# Reading a nanobody interface on RsfS

The surface in question is a patch of helices, strands and loops on the ribosomal silencing factor RsfS from an unclassified Geomicrobium. The binder covering it is a nanobody. Every structure and outcome here is a computer prediction, and nothing is measured experimentally.

Target sequence: MNNKELLKVAVQAADGKNAQNLMALDMKGISILADYFIIGHGGSVKQVQAIANEVKSMAEKAGAEVKRMEGYQEGRWVLVDLGDVVAHIFHEEDRLYYNIEKLWGEADQVEISQMLA

Starting nanobody: QVKLEESGGGLVQAGGSLRLSCAASGRTDSIQIMGWFRQTPGKERELVAAIAIGYGTTHYADSVKGRFTISRDNAKSTVYLQMNSLKPEDTAVYYCAAFGVGYGGPYWGPGTQVTVSS

Computed backbone of the complex, before any changes:
């Protein structure tokens, strides 16, 4: 499975659990540690956990390795590491959500509307 | 737990420079972002600069771009804010913040006063 197919799986998984303000960033010109980031948030700890679990579950069903999932218990910022794709799922009350995409504001956004259709 | 201690604040004349330091101790291997916020009385804290640990990417508020530089010494778990061409409007309490997965919200330092006189 190539990195764009993995990105689509992760985007669709997060959207399936109603992740809000979902976006994808092309990190290939920024970092060698990942090709893409997915950034989104949930309105509660339980929703953040559900989004993160769905991303993990759908990636596993598609045959990808979930390398780690951190922050799940707290549900304020959950990182799901799929290797080439890293998902960052935030609680909406966390002010750093709005600043994390600014940390990578020089990264090109990946158009994801067709992945959601 | 992560503990943050700022240093380097003080009084400086407009056009001058200061360098703030923030030393992190404790479980520093979980830190993903460190940054600087500032606050004047009666206002909310505002982001000044941040750095993503591991990735090295940085972000600056528009009001400080080109004048301030955030950097990190990975060996010492320390973040610096080089503040050049200081203006009276930069007068504030500057807070270091660290944010990491697995622990919820950010850890804050106690703050350091920066005062820029005209």
């Amino acid at each position: 499975m190539n990195n764009k197919e993995l990105l689509k799986v992760a985007v669709q998984a997060a959207d399936g659990k109603n992740a809000q303000n979902l976006m994808a960033l092309d990190m290939k010109g920024i970092s060698i540690l990942a090709d893409y980031f997915i950034i989104g948030h949930g309105g509660s700890v339980k929703q953040v956990q559900a989004i993160a679990n769905e991303v993990k579950s759908m990636a596993e069903k598609a045959g990808a390795e979930v390398k780690r999932m951190e922050g799940y218990q707290e549900g304020r910022w959950v990182l799901v590491d799929l290797g080439d794709v890293v998902a960052h799922i935030f609680h909406e009350e966390d002010r750093l959500y709005y600043n994390i995409e600014k940390l990578w504001g020089e990264a090109d956004q990946v158009e994801i509307s067709q992945m959601l259709a | 737990q992560v503990k943050l201690e700022e240093s380097g604040g003080g009084l400086v004349q407009a056009g001058g420079s200061l360098r703030l330091s923030c030393a992190a101790s404790g479980r520093t291997d979980s830190i993903q972002i460190m940054g600087w916020f500032r606050q004047t009385p009666g206002k909310e804290r505002e982001l000044v600069a941040a750095i993503a640990i591991g990735y090295g990417t940085t972000h600056y508020a528009d009001s400080v771009k080109g004048r301030f530089t955030i950097s990190r010494d990975n060996a010492k778990s320390t973040v610096y804010l080089q503040m050049n061409s200081l203006k009276p409007e930069d007068t504030a309490v500057y807070y270091c913040a660290a944010f990491g997965v697995g622990y919820g919200g950010p850890y804050w330092g106690p703050g350091t006063q920066v005062t820029v006189s005209s």

Numbering runs sequentially along each chain, without an antibody scheme. Each variant changes the binder and is compared with the best design so far.

## 1. Y55S

Problem: Is Y55S, in CDR2, predicted to be favourable or unfavourable for binding?

Solution: Unfavourable. Tyrosine rests against the target's S31, L33 and F37, and with serine the binder cannot be placed reliably. Serine is probably too short to cover that largely hydrophobic patch.

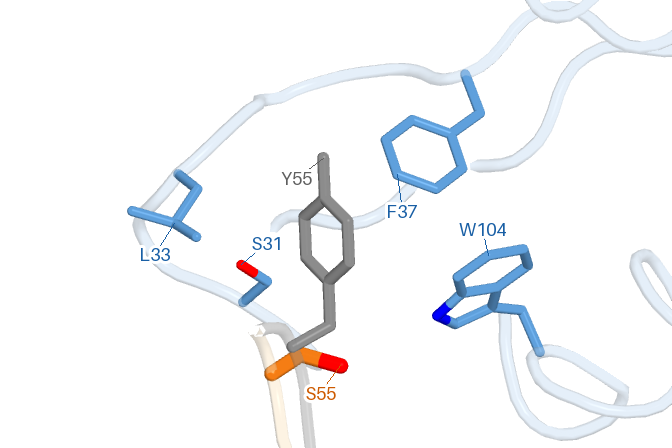
Y55S laid onto the earlier pose, with the old side chain gray, the new one orange and target S31, L33, F37 and W104 blue. These views use one predicted model apiece and draw its polar contacts as dashes; only those that persist from model to model count as bonds in the text.

## 2. G102R

Problem: We need a binder at least as good as the starting design. Is G102R, in CDR3, expected to clear that bar?

Solution: No, it falls short. Glycine grazes the target's G71, E74 and W77, while arginine leaves the docking uncertain. Despite the nearby acid, there may be no room for a side chain.

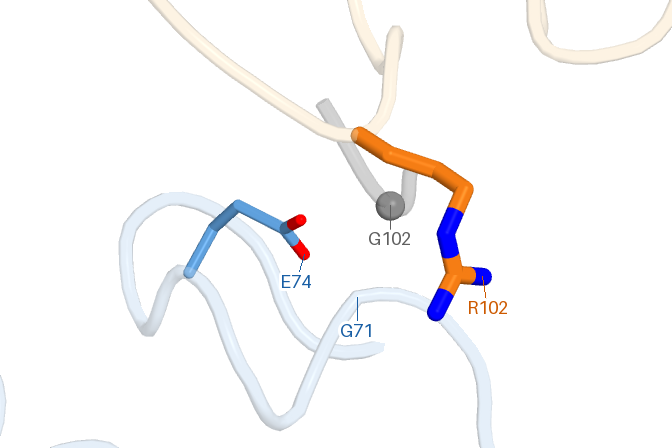
G102R with target G71 and E74.

## 3. G104W

Problem: Does G104W, also in CDR3, give stronger, weaker or unchanged predicted binding?

Solution: Weaker. Glycine only brushes the target's R76, and tryptophan yields no dependable complex. The loop may need glycine's small size or backbone freedom.

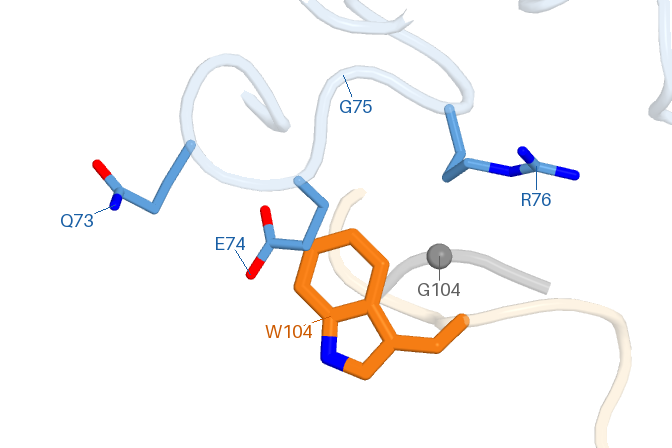
G104W laid onto the earlier pose, with target Q73, E74, G75 and R76.

## 4. Q32R, V101I, Y103R and G105H

Problem: Is Q32R in CDR1, together with V101I, Y103R and G105H in CDR3, favourable for predicted binding?

Solution: Favourable, and this becomes the best design so far. R32 keeps glutamine's contact with target W77 and adds a salt bridge to E70, though it approaches the like-charged R68. I101 meets target E70, W77 and L79, as valine did.

Positions 103 and 105 previously made no steady contact. Now R103 skims target R76 and W77, and H105 lies against Y98. No single change can take the credit.

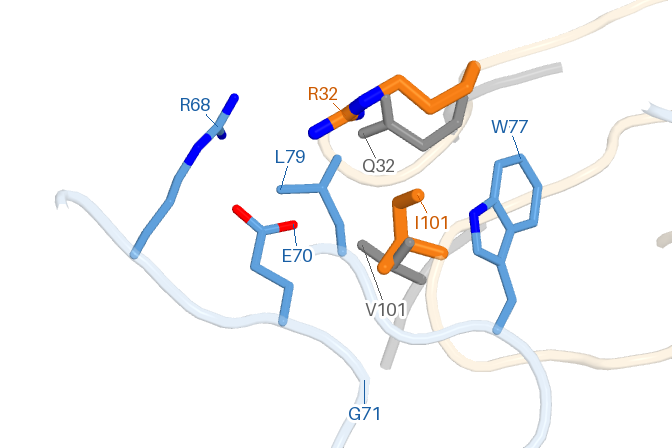
V101I and Q32R with target R68, E70, G71, W77 and L79.

## 5. G104E

Problem: Is G104E expected to equal or beat the best design so far?

Solution: No, it falls far short. Glycine now lightly touches the target's R76, D94 and Y98, and glutamate leaves no trustworthy binding mode. It could in principle pair with R76, but crowding or repulsion from D94 may prevail.

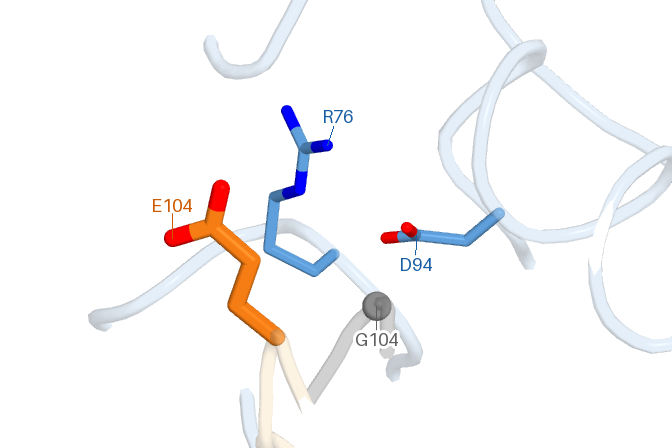
G104E with target R76 and D94.

## 6. R103M

Problem: Sort R103M, in CDR3, by its prediction: stronger binder, weaker binder or no change?

Solution: A much weaker binder. Arginine only skims the target's R76 and W77, yet with methionine the docking becomes unreliable. Such light contacts do not explain the loss.

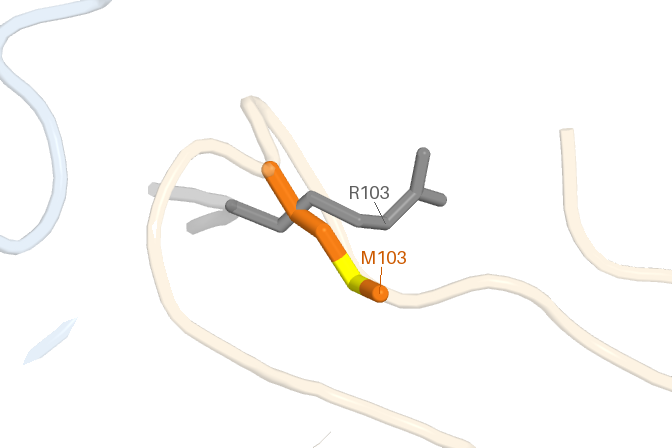
R103M, with no target residue close enough to draw.

## 7. F99Y

Problem: Should F99Y, in CDR3, help or hurt modelled binding?

Solution: It hurts. Phenylalanine contacts the target's Y98 and I100, while tyrosine keeps only Y98, and binder A50 loses target L103. The added hydroxyl may fit poorly in these hydrophobic surroundings.

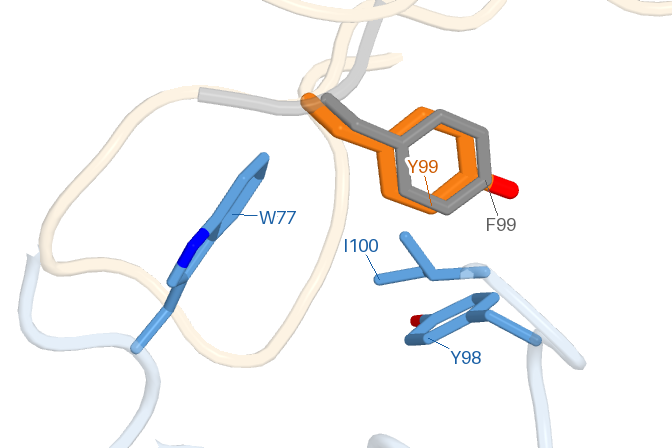
F99Y with target W77, Y98 and I100.

## 8. G102D

Problem: Does G102D keep predicted binding at least at its present level?

Solution: No, it falls far below. Glycine now forms a backbone-to-backbone hydrogen bond with the target's W77, and aspartate leaves the binder without a convincing position. Both charges fare poorly here, suggesting that this close approach needs glycine.

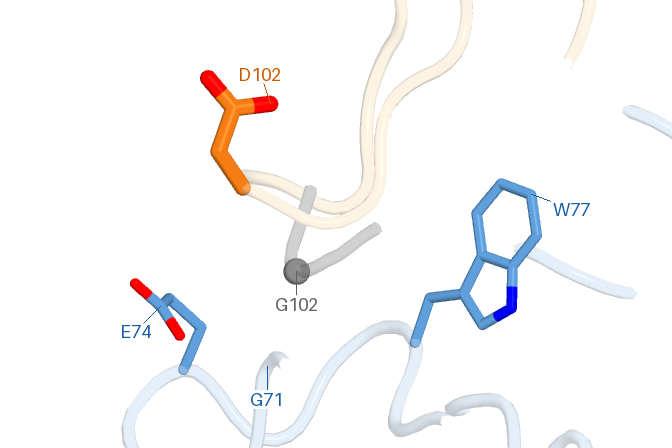
G102D laid onto the earlier pose, with target G71, E74 and W77.

## 9. G104R

Problem: Is G104R predicted to bind more strongly, more weakly or about the same?

Solution: Much more weakly. Glycine's light contacts with target R76, D94 and Y98 give way to an uncertain complex. Since glutamate also fares badly, size or loop shape is a likelier cause than charge.

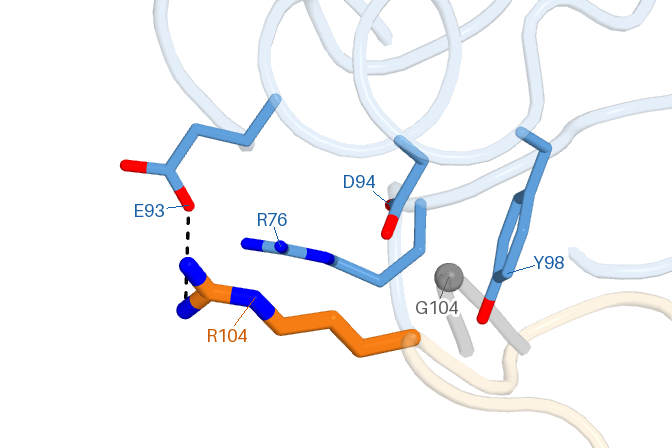
G104R with target R76, E93, D94 and Y98.

## 10. P106A

Problem: Is P106A, in CDR3, favourable or unfavourable for computed binding?

Solution: Strongly unfavourable. Proline sits against the target's Y98, and the alanine variant cannot be docked with confidence. Proline's ring may both supply contact surface and stiffen the loop.

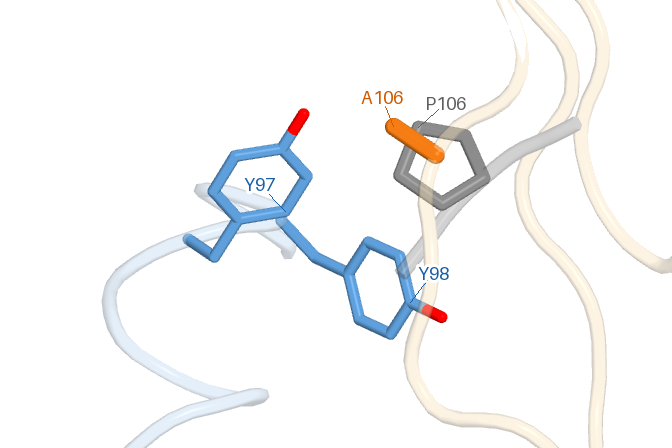
P106A with target Y97 and Y98.

## 11. Y55H, R103S, G104R and P106Y

Problem: Is a variant combining Y55H in CDR2 with R103S, G104R and P106Y in CDR3 expected to match the best design so far?

Solution: No, it falls far short. The original residues touch target S31 and F37 (from position 55), R76 and W77 (103), R76, D94 and Y98 (104), and Y98 (106). The variant has no reliable placement. G104R is very damaging alone, so the other changes cannot be judged.

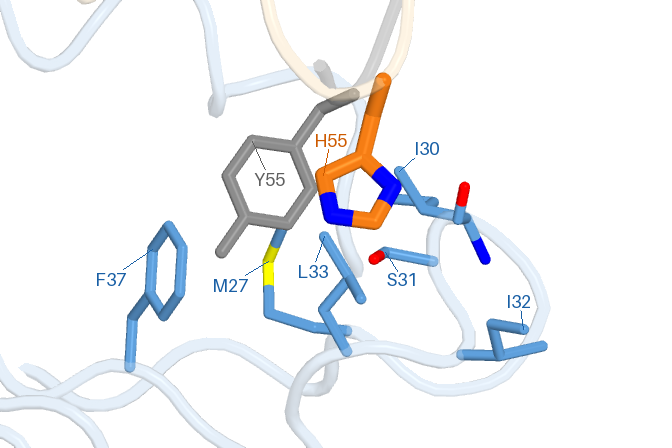
Y55H laid onto the earlier pose, with target M27, I30, S31, I32, L33 and F37.

## 12. A50Y and G54S

Problem: Do A50Y and G54S, both in CDR2, make the predicted binding stronger, weaker or no different?

Solution: Stronger, and both are carried forward. Alanine contacts only the target's L103, whereas tyrosine also reaches I100 and hydrogen-bonds to the backbone of Y98. Position 54 makes no steady contact before or after. Tyrosine is the likelier contributor, although it is not tested alone.

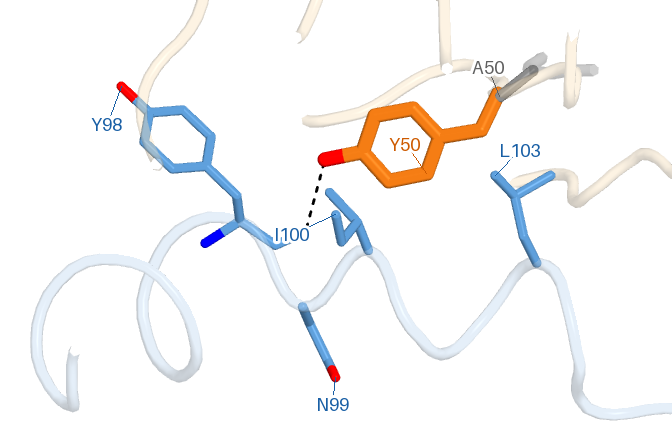
A50Y with target Y98, N99, I100 and L103.

## 13. I101N

Problem: Is I101N, in CDR3, expected to favour binding?

Solution: No, it is strongly unfavourable. Isoleucine nestles against the target's E70, W77 and L79, while asparagine merely grazes E70 and G71. A polar amide seems a poor partner for the tryptophan and leucine that both valine and isoleucine reach.

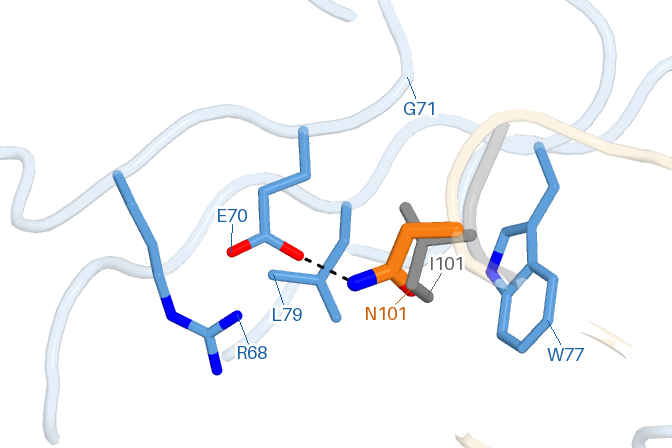
I101N with target R68, E70, G71, W77 and L79.

## 14. T57L

Problem: Does T57L, in CDR2, meet the predicted standard of the best design so far?

Solution: Yes, and surpasses it, so it is kept. Threonine hardly reaches the target's I30 and L103, while leucine settles against both and against W104. The larger hydrophobic side chain plausibly fills this site better, even though binder Y50 loses its contact with L103.

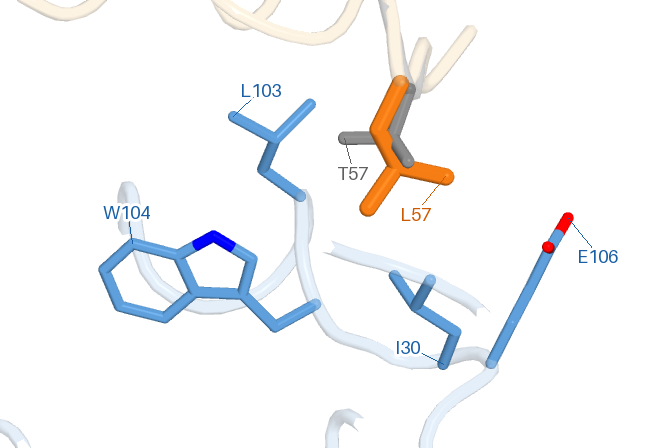
T57L with target I30, L103, W104 and E106.

## 15. F99I

Problem: Where does the prediction put F99I: stronger binder, weaker binder or no change?

Solution: Stronger binder, and the change is kept. Isoleucine trades phenylalanine's contacts with target Y98 and I100 for one with W77. Elsewhere, the binder's framework F37 meets target Y98, Y50 regains target L103, and H105 hydrogen-bonds to target D94. Given tyrosine's result, a smaller nonpolar residue may let its neighbours settle closer.

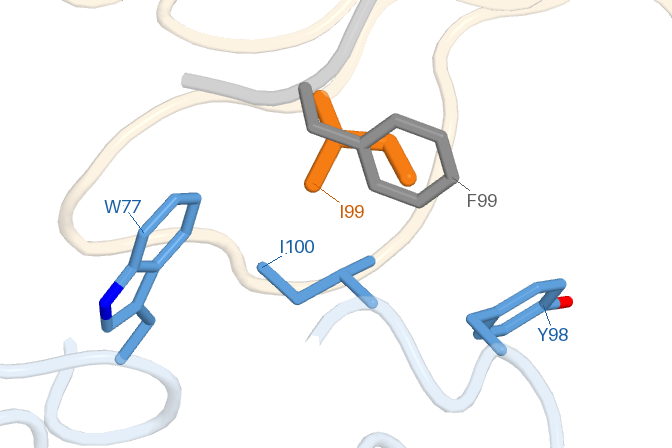
F99I with target W77, Y98 and I100.

## 16. I33D and I51Y

Problem: Is I33D in CDR1, paired with I51Y in CDR2, favourable or unfavourable for modelled binding?

Solution: Very unfavourable. I33 lies against the target's W77, I100 and L103, while I51 only brushes L103. The variant has no dependable docking. Burying a charge at 33 is a plausible cause, but the changes are not separated.

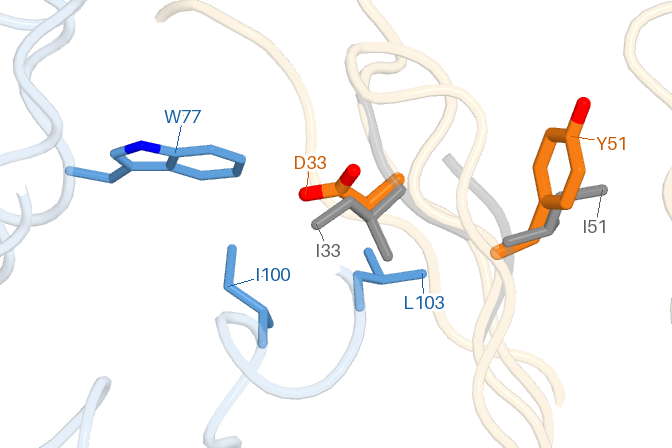
I33D and I51Y laid onto the earlier pose, with target W77, I100 and L103.

## 17. H105E

Problem: Is H105E, in CDR3, predicted to be at least as good as the best design so far?

Solution: No, it is far worse. Histidine hydrogen-bonds to the target's D94 and also touches Y98. Glutamate keeps only Y98, probably because the two acids repel.

Binder Y55 gains target F37 and I99 gains target I100. However, binder I33 and Y50 lose that I100, and binder F37 loses target Y98.

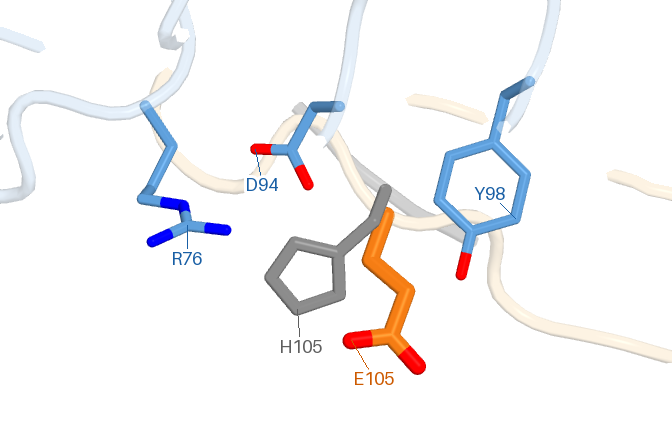
H105E with target R76, D94 and Y98.

## 18. R32D, Y50A, S54Y and I101V

Problem: Do R32D, Y50A, S54Y and I101V, spread across the CDRs, strengthen, weaken or preserve predicted binding?

Solution: They weaken it greatly. D32 loses the salt bridge to target E70 and the contact with W77. A50 gives up target Y98 and I100 and only grazes L103. Y54 loses serine's faint contact with target L33, and V101 keeps W77 and L79 but loses E70.

The binder also shifts, parting its F37 from target Y98 and breaking hydrogen bonds from Y55 to target W104 and from G102 to target R76. The blame cannot be assigned to one change.

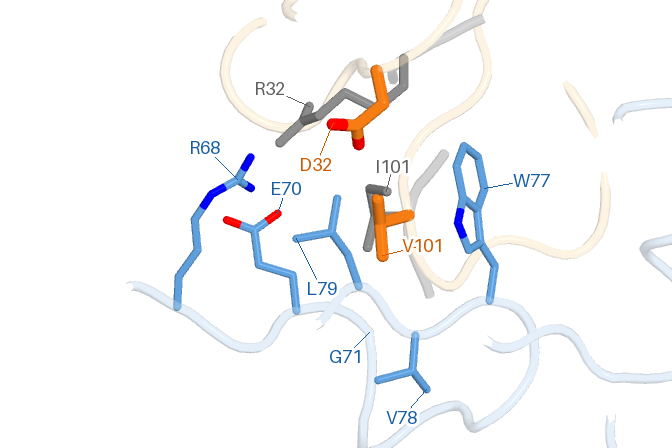
I101V and R32D with target R68, E70, G71, W77, V78 and L79.

## 19. G104Q

Problem: Is G104Q expected to be favourable or unfavourable for binding?

Solution: Strongly unfavourable. Glycine skims the target's R76, W77, D94 and Y98, and glutamine leaves the complex uncertain. Aromatic, acidic, basic and neutral polar replacements all fare poorly, suggesting a need for glycine's size or flexibility.

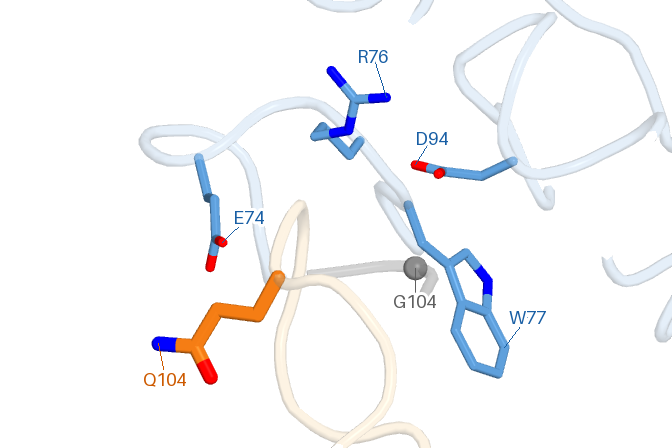
G104Q laid onto the earlier pose, with target E74, R76, W77 and D94.

## What this target wants

The best design overall is variant 15, carrying Q32R, A50Y, G54S, T57L, F99I, V101I, Y103R and G105H. It is predicted to bind far better than the start, with a confidently modelled interface.

Final nanobody: QVKLEESGGGLVQAGGSLRLSCAASGRTDSIRIMGWFRQTPGKERELVAYIAISYGLTHYADSVKGRFTISRDNAKSTVYLQMNSLKPEDTAVYYCAAIGIGRGHPYWGPGTQVTVSS

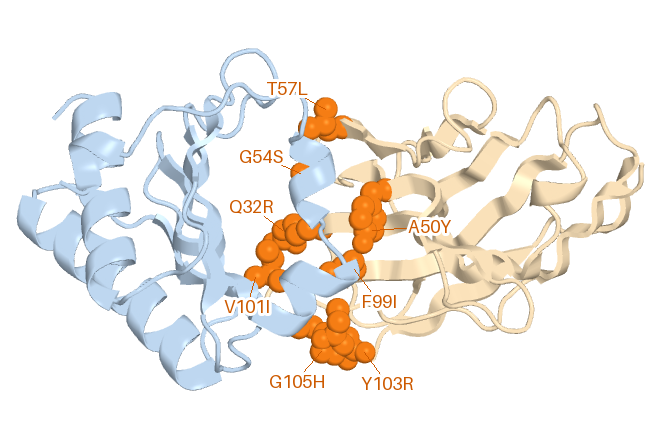
The final complex, with the target pale blue, the binder pale orange and side chains that differ from the start as orange spheres.

The predictions favour hydrophobic cover for the target's W77, L79, I100 and L103, supplied by isoleucines at binder positions 33, 99 and 101. Leucine suits 57, reaching target I30, L103 and W104. Binder F37 and P106 lie against target Y98, and H59 against K102 and L103.

Around this core, the favoured designs make matched polar contacts: R32 with target E70, Y50 with the backbone of target Y98, Y55 with target W104, and H105 with target D94.

In CDR3, the predictions favour keeping G102, whose backbone bonds to target R76 and W77, along with R103, which makes a backbone hydrogen bond with target E74, and G104 and P106. They argue against replacing either glycine, shrinking Y55, or placing tyrosine at 99, a polar residue at 101 or an acid at 105.